Scientist: The target is a bacterial DUF4242 domain-containing protein: MDRYVVERTLPGAGSLSEQELHDISAKSNEVLAGMDDIAWVESYVTDDKLYCVYEADDPAQIEQHAAEGGFPCDRVSAVRGTISPESGR

The starting binder is an antibody Fv: VH: QVQLVQSGAEVKKPGSSVKVSCKASGGTFSTYWINWVRQAPGQGLEWMGGIYPKYDITNYAQKFQGRVTITADKSTSTAYMELSSLRSEDTAVYYCARALEKSVLGHQPMAVWGQGTTVTVSS VL: QSVLTQPPSASGTPGQRVTISCSGSSSNVRFILINWYQQLPGTAPKLLIYDNNKRPSGVPDRFSGSKSGTSASLAISGLQSEDEADYYCAAFDSSLNVVVFGGGIKLTVL

The predicted pose of the binder on its target:
């Protein structure tokens, strides 16, 4: 599987309650339970945007997840590498 | 048990604007998407846009971008659709419809429909 | 823009099973979940089937939905005269964040 970062515009995302974030997460898990060769790693919730990390065999699976779950799907970017403080040592 | 009641029929001249209201009763308003769908005489259904009232999140069909404004008043549980620069082709029945389930996500099926508002644009 | 295609009309006789189709473009996976709306003459649409095959409370089980690939179907068994209506398929386009309707199909009960 390859890793992808997905951008999702959701105005007011940073103000969602714990219950609303739980409901979004539960919907994502429900959709993923019916899918193969895709795994949700984590998502970062910012003021007006989500940055979601997936592992998948094909970015089309990420688009399918978005379509089934009703998730905004602005852009799917393949991860070509990772850097960290450790990389500069 | 949720009901949507829309404002009455309107006759408008070309170039003017119309604002249709959609009042929800008997259920929760602010955490459900409210959609606007129109139907010209003898034609099919056409989605115009929607709003998630809690955060005023709006989505619009590209065809109506720039001419349609969808708003909501949470204190009165009322959504509004305003269409400007009216043309004869805007003659239609305008429906509001509430999503099946509460969610900030806009994918939800439209489960509860208003009765429709006839807007006639003629000179 | 994404398109859902329906034949313009269909007909059947009381008691018959009829199938109404809806197809999306083969290049567009965004139409994975299809909803169906019934519109009786002179009335607002009614949600009949959602997420391909689920029935809302109050919809008789003689209405059923299915999907295979890019094609979705609404089946009506035991056709009744009150089933004469327009039927619309719809889906969510996640890339544009919009709802798309098919052109609708007029069902006549003879």
């Amino acid at each position: 599987m390859d890793r992808y970062v997905v951008e999702r515009t959701l105005p007011g995302a940073g103000s969602l309650s714990e219950q609303e974030l739980h409901d979004i997460s539960a919907k994502s898990n429900e959709v993923l339970a019916g899918m193969d060769d895709i795994a949700w790693v984590e998502s970062y919730v910012t003021d007006d945007k989500l940055y979601c990390v997936y592992e998948a065999d094909d970015p089309a699976q990420i688009e399918q997840h978005a379509a089934e779950g009703g998730f905004p799907c602005d852009r799917v970017s393949a991860v070509r590498g990772t850097i960290s403080p450790e990389s500069g040592r | 048990q949720v009901q949507l009641v829309q404002s009455g029929a309107e006759v408008k001249k070309p170039g003017s604007s119309v604002k249709v209201s959609c009042k929800a009763s008997g259920g929760t308003f602010s955490t459900y998407w409210i959609n606007w769908v129109r139907q010209a005489p003898g034609q099919g259904l056409e989605w115009m846009g929607g709003i998630y009232p809690k955060y005023d999140i709006t989505n619009y069909a590209q065809k109506f971008q720039g001419r349609v404004t969808i708003t909501a008043d949470k204190s009165t549980s009322t959504a509004y659709m305003e269409l400007s620069s009216l043309r004869s082709e805007d003659t239609a029945v305008y429906y509001c419809a509430r999503a099946l389930e509460k969610s900030v996500l806009g994918h939800q099926p439209m489960a509860v429909w208003g009765q429709g508002t006839t807007v006639t644009v003629s000179s | 823009q994404s398109v859902l295609t329906q034949p313009p009309s269909a007909s059947g006789t009381p008691g018959q099973r009829v199938t109404i189709s809806c197809s999306g473009s083969s290049s567009n996976v965004r139409f994975i979940l299809i909803n169906w709306y019934q519109q009786l003459p002179g009335t607002a649409p009614k949600l009949l089937i959602y997420d391909n095959n689920k029935r809302p409370s109050g919809v008789p089980d003689r209405f059923s939905g299915s999907k295979s690939g890019t094609s979705a179907s609404l089946a009506i068994s035991g056709l009744q005269s009150e089933d004469e209506a327009d039927y619309y398929c719809a889906a969510f386009d996640s890339s544009l964040n919009v709802v798309v309707f098919g052109g609708g199909i007029k069902l006549t009960v003879l």

How does it sit?

Colleague: Every pose and outcome here is computed from predicted structures, not measured. H: and L: mark the binder's heavy and light chains, each numbered sequentially, and target residues have no prefix.

In CDR-H2, H:K54 forms a salt bridge with E20, H:Y55 hydrogen-bonds to E20 while lying against S15 and L16, and H:I57 meets P11. In CDR-H3, H:V104 touches I24, H:L105 touches F71, and H:H107 covers G69 and G70. The light chain rests on Q64, A66, E68 and G70.

Scientist: Which way does L:I32→F shift affinity?

Colleague: Sharply downward, by prediction. This CDR-L1 isoleucine rests against the target's helical Q64 and E68, and with phenylalanine no reliable pose emerges. The ring may be too bulky to fit beside the helix.

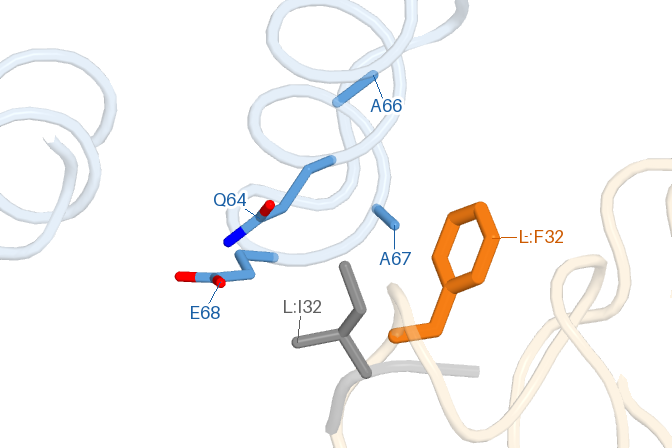
L:I32→F laid onto the parent's pose near Q64 and E68, with the old side chain gray, the new one orange and target residues blue. The close-ups each come from a single predicted structure, whose polar contacts are dashed; the text counts only contacts that most of the models share.

Scientist: Does L:S95→G strengthen the binder's hold?

Colleague: No, predicted binding stays roughly where it was. The CDR-L3 serine only grazes C73, and glycine grazes C73 and D74, so the hydroxyl seems to add little. The parent, meaning the best design so far, is unchanged.

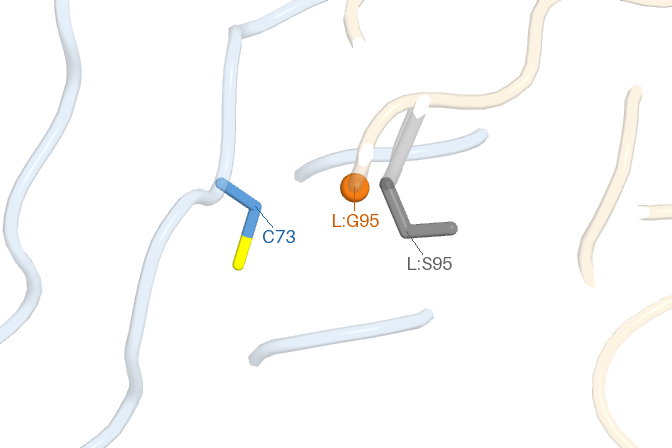
L:S95→G beside target C73.

Scientist: Would H:V104→T/L:N97→L be a gain or a loss?

Colleague: A large predicted loss. In the parent, H:V104 contacts I24 and L:N97 in CDR-L3 brushes P72, but the variant cannot be placed with confidence. Threonine may put a hydroxyl against a greasy surface, though either substitution could be responsible.

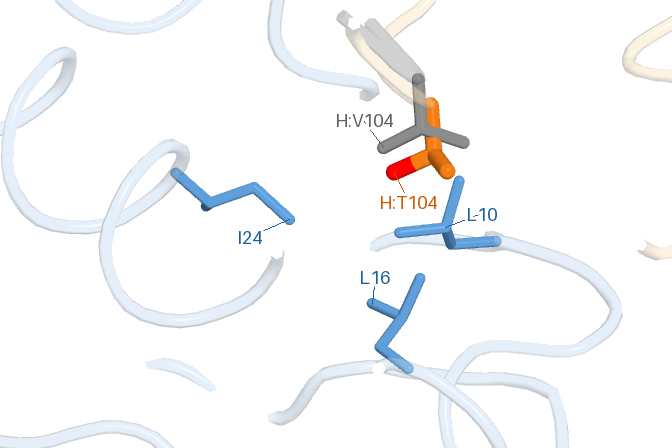
H:V104→T among target L10, L16 and I24.

Scientist: H:H107→N: keep or toss?

Colleague: Keep; predicted binding improves, and this becomes the parent. Histidine lies against G69 and G70 and hydrogen-bonds to the G69 backbone, whereas asparagine retains only the G70 contact. A smaller polar group may suit this glycine-rich surface, but the contacts alone don't explain the gain.

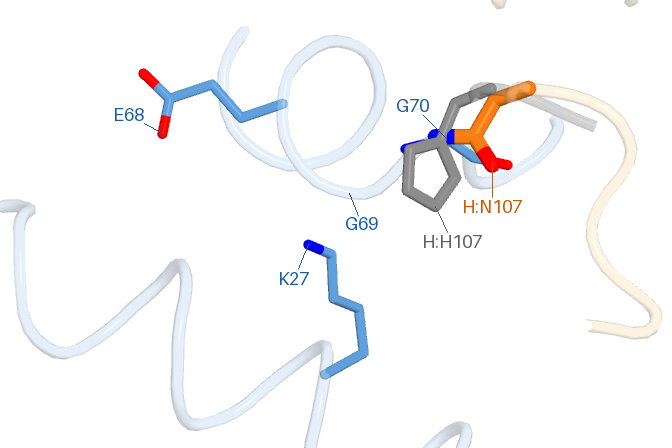
H:H107→N near target K27, E68, G69 and G70.

Scientist: Does L:F92→M bring stronger binding than the parent's?

Colleague: No, modelled binding weakens greatly. The CDR-L3 phenylalanine rests on G70, and methionine leaves the docking uncertain. Glycine exposes its backbone, which a flat ring probably covers better than a flexible chain does.

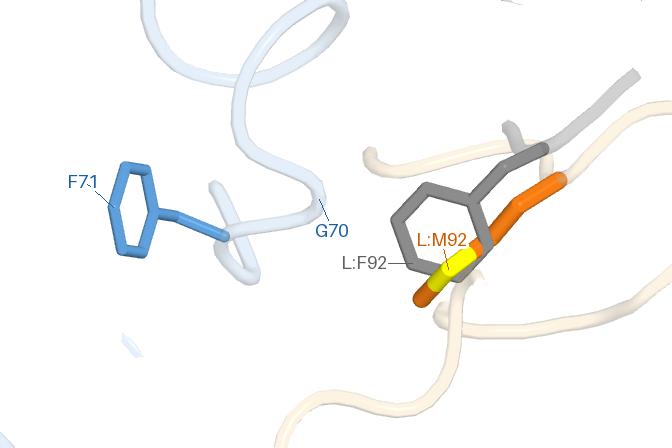
L:F92→M beside target G70 and F71.

Scientist: Predict the direction for L:R30→K.

Colleague: Neither direction; affinity is expected to stay about level. Both residues are positively charged, and neither makes lasting contact with the target from this CDR-L1 position. Arginine stays.

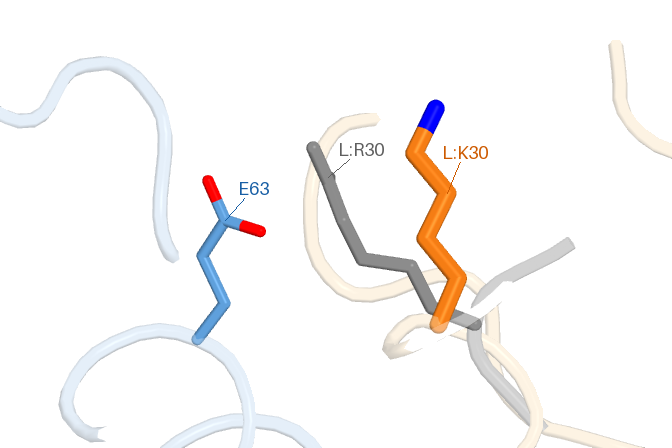
L:R30→K with target E63.

Scientist: Does H:I57→M/L:I32→R tighten the hold?

Colleague: No, predicted binding gets much weaker. The parent's H:I57 touches P11, and its L:I32 now touches A67 and E68. The variant has no dependable pose. Arginine might seem a partner for E68, but its length may crowd the helix. Its effect can't be separated from the methionine's.

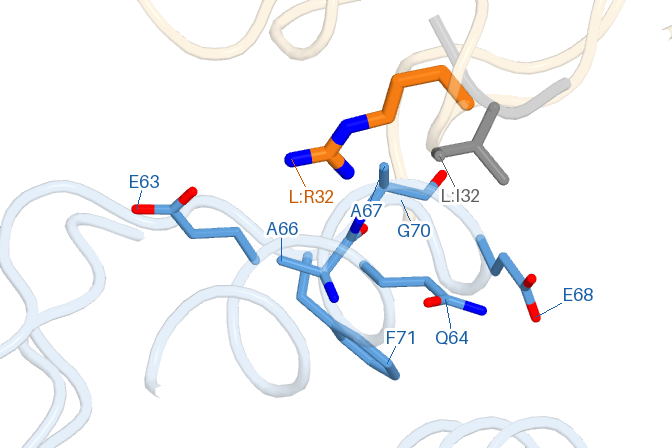
L:I32→R overlaid on the parent's pose near target Q64, A67 and E68.

Scientist: Is H:T58→S a gain or a loss?

Colleague: Neither one, in the model. This CDR-H2 position has no steady contact with the target before or after, so dropping a methyl group seems to matter little. The parent stands.

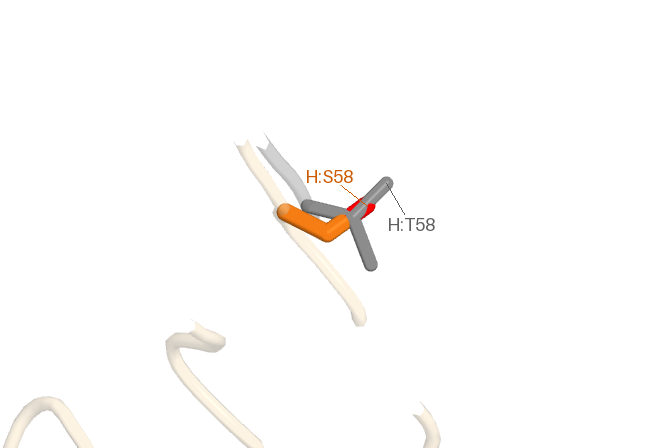
H:T58→S, with no target residue close enough to draw.

Scientist: Keep or toss H:I57→V/H:G106→N?

Colleague: Keep; computed binding improves greatly. Valine preserves the P11 contact with one carbon fewer, while H:106 in CDR-H3 makes no lasting contact as either residue. Elsewhere, H:V104 gains contact with E20, H:L105 reaches L10, and H:N107 hydrogen-bonds to the G70 backbone, though L:L33 leaves E68.

CDR-H3 may be settling more snugly, but neither substitution can take the credit alone. Both join H:H107→N in the new parent.

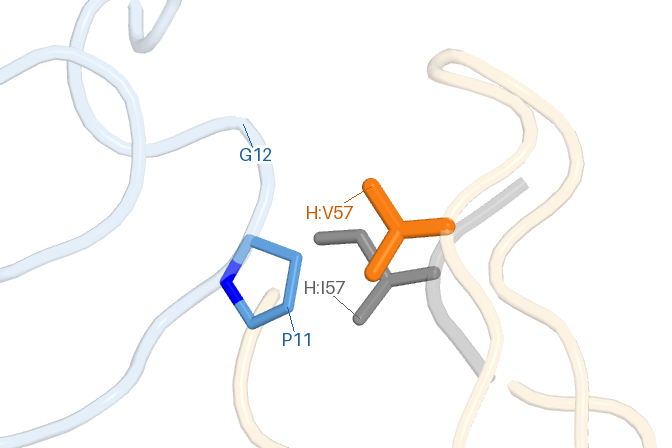
H:I57→V beside target P11 and G12.

Scientist: Does H:Y55→A/L:S94→L bind more strongly than that parent?

Colleague: No, it is predicted to bind far more weakly, with no trustworthy pose. The parent's H:Y55 lies over S15, L16 and E20, hydrogen-bonding to E20 and the S15 backbone. In CDR-L3, L:S94 nestles against A66, bonds to the A66 and F71 backbones, and pairs its own backbone with that of C73. The step removes a ring and two hydroxyls and adds bulk in a probably tight spot, so either change could hurt.

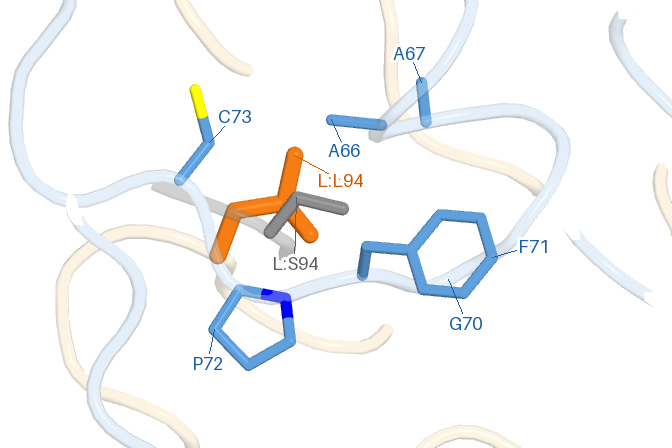
L:S94→L among target A66, F71, P72 and C73.

Scientist: Where does L:F31→S send affinity?

Colleague: Steeply downward, as modelled. Both side chains touch Q64 from CDR-L1, but with serine, L:I32 loses A67 and L:S94 loses its bonds to A66 and F71. The ring may help seat the light chain against the helix.

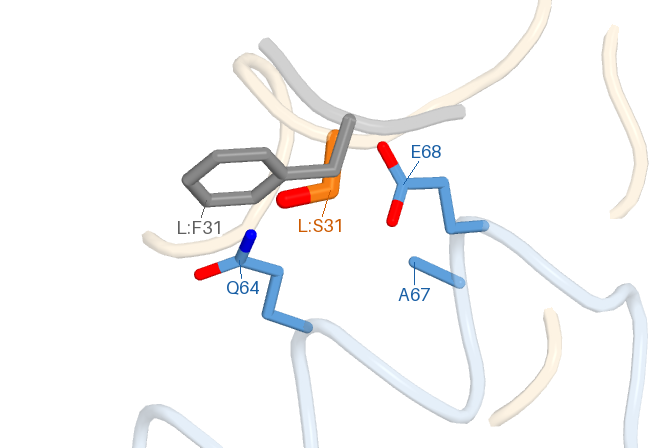
L:F31→S near target Q64, A67 and E68.

Scientist: Does H:Y55→L/L:S95→M strengthen binding?

Colleague: No, expected binding gets far weaker. Leucine only skims G12, S15 and L16 and cannot make tyrosine's side-chain hydrogen bonds. H:V104 also loses E20, and L:S94 its bonds to A66 and F71. Methionine settles against E63 and C73, where serine made only glancing contact, and H:Y52 gains a hydrogen bond to E20, but these apparently don't compensate.

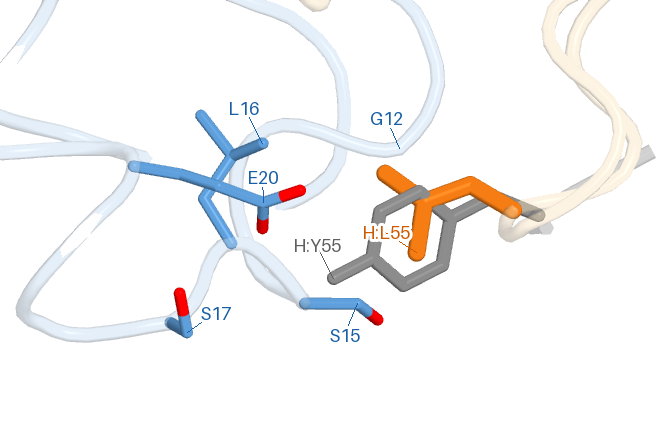
H:Y55→L near target G12, S15, L16 and E20.

Scientist: Would H:Y55→L/H:V104→R be a gain or a loss?

Colleague: A heavy predicted loss, with no convincing bound arrangement. Besides removing the tyrosine, this step puts a long, charged side chain where valine fits against L16, E20 and I24. That partly hydrophobic patch may suit arginine poorly despite E20, although the pairing obscures its share.

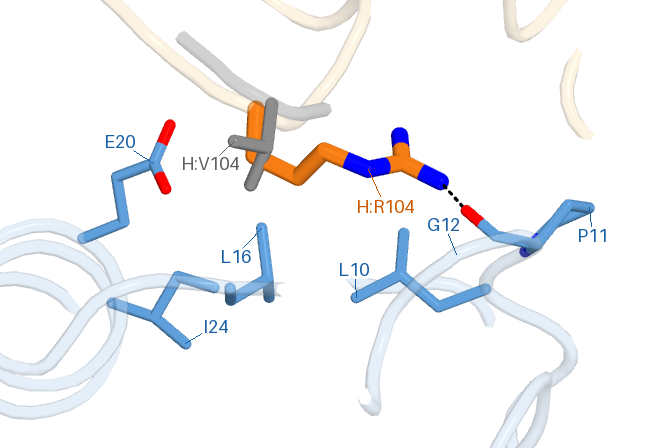
H:V104→R among target L10, L16, E20 and I24.

Scientist: H:V57→K/L:F31→Q: keep or toss?

Colleague: Toss; modelled binding worsens greatly. The parent has H:V57 on P11 and L:F31 on Q64, while the variant's placement is uncertain. Both substitutions trade nonpolar side chains for flexible polar ones, and either could spoil the packing.

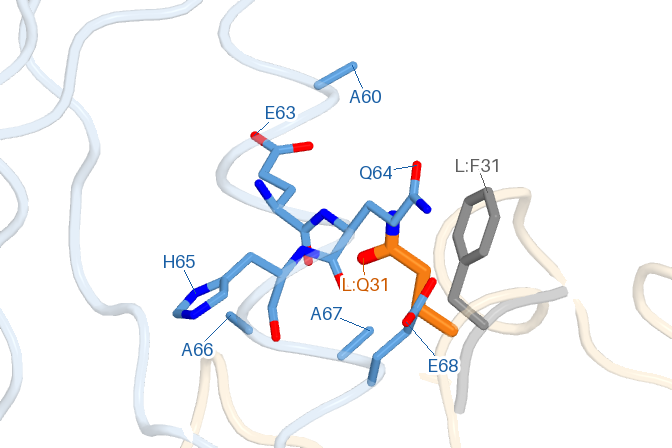
L:F31→Q superimposed on the parent's pose near target E63, Q64 and A67.

Scientist: Does L:S95→M alone give stronger binding than the parent?

Colleague: No, predicted binding about matches it, so serine stays. Methionine turns a light touch on C73 and D74 into firmer contact with C73, while L:S94 loses its bonds to A66 and F71. Those two bonds therefore look dispensable here, and the large loss with H:Y55→L/L:S95→M points to the missing tyrosine.

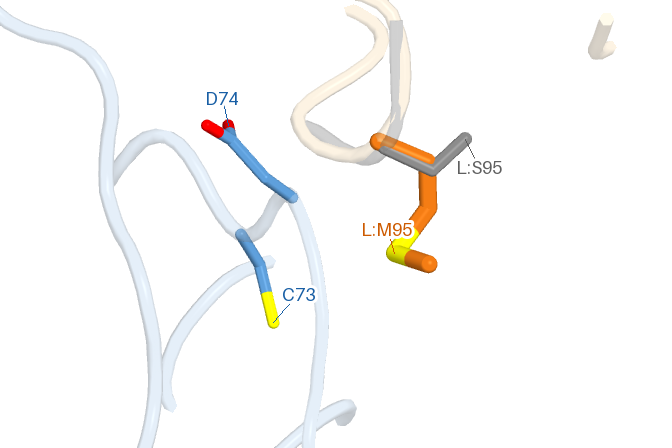
L:S95→M beside target C73 and D74.

Scientist: In which direction does L:I32→Y move affinity?

Colleague: Far downward, by prediction. Isoleucine sits against A67 in this parent, and tyrosine yields no reliable pose. As with phenylalanine, there seems to be too little room for a ring.

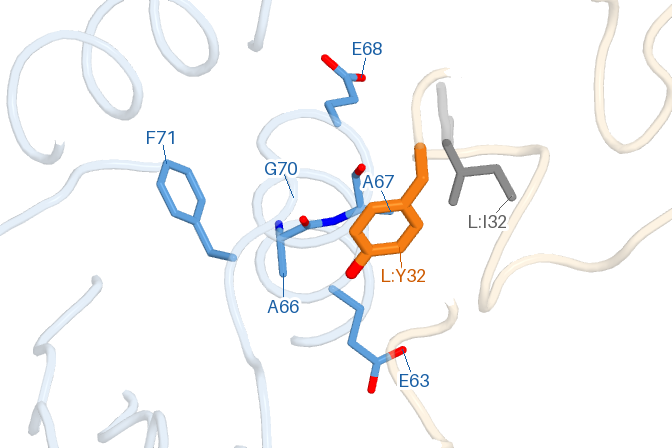
L:I32→Y laid onto the parent's pose near target A66, A67 and E68.

Scientist: Does L:I32→H/L:S95→W improve the grip?

Colleague: No, computed binding gets much weaker, and the complex is poorly defined. Histidine puts another ring where isoleucine meets A67, which fits the crowding explanation. Tryptophan is also far larger than the serine beside C73 and D74, so it may contribute.

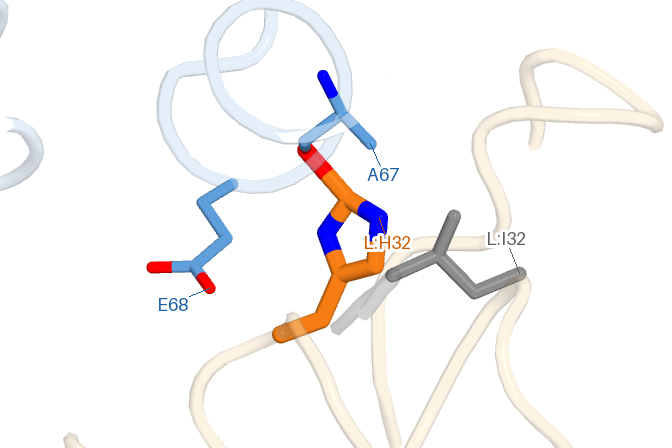
L:I32→H beside target A67 and E68.

Scientist: Which design comes out best overall?

Colleague: The one carrying H:I57→V/H:G106→N/H:H107→N. It is predicted to bind far better than the start, with moderate confidence in its interface: VH: QVQLVQSGAEVKKPGSSVKVSCKASGGTFSTYWINWVRQAPGQGLEWMGGIYPKYDVTNYAQKFQGRVTITADKSTSTAYMELSSLRSEDTAVYYCARALEKSVLNNQPMAVWGQGTTVTVSS VL: QSVLTQPPSASGTPGQRVTISCSGSSSNVRFILINWYQQLPGTAPKLLIYDNNKRPSGVPDRFSGSKSGTSASLAISGLQSEDEADYYCAAFDSSLNVVVFGGGIKLTVL

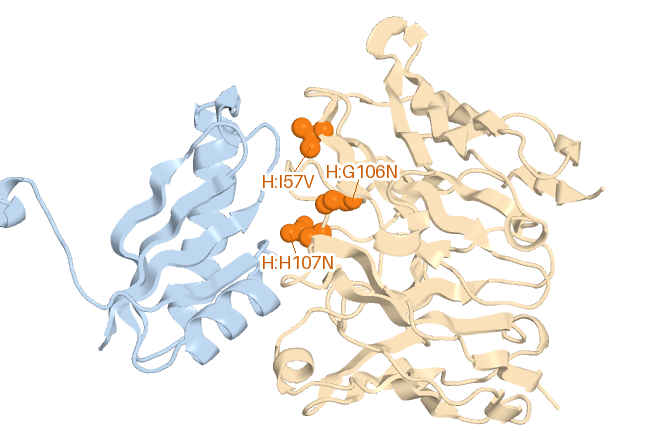
The whole final complex, with the target pale blue, the binder pale orange and side chains that differ from the start as orange spheres.

Scientist: So what does this target want from a binder?

Colleague: Around E20, the predictions favor H:K54's positive charge and H:Y55's ring and hydroxyl. Aliphatic side chains cover the nonpolar surface, with H:V57 on P11, H:V104 on L16 and I24, and H:L105 on L10 and F71. The case for H:K54 and H:L105 rests on contacts alone.

At G70, they favor the compact, polar H:N107 and the flat L:F92. Along the neighboring helix and loop, the favored design has aromatic L:F31 on Q64, branched L:I32 on A67, small L:S94 against exposed backbone, and L:N97 on P72. H:N106 makes no steady contact and is supported only together with H:V57.

The predictions argue against rings at L:32 and against giving up the rings at H:55, L:31 or L:92. Polar or charged residues at H:57 and H:104, and bulk at L:94, also look risky, though they appear only in paired steps. Conservative changes at L:30 and H:58, or glycine or methionine at L:95, make little predicted difference.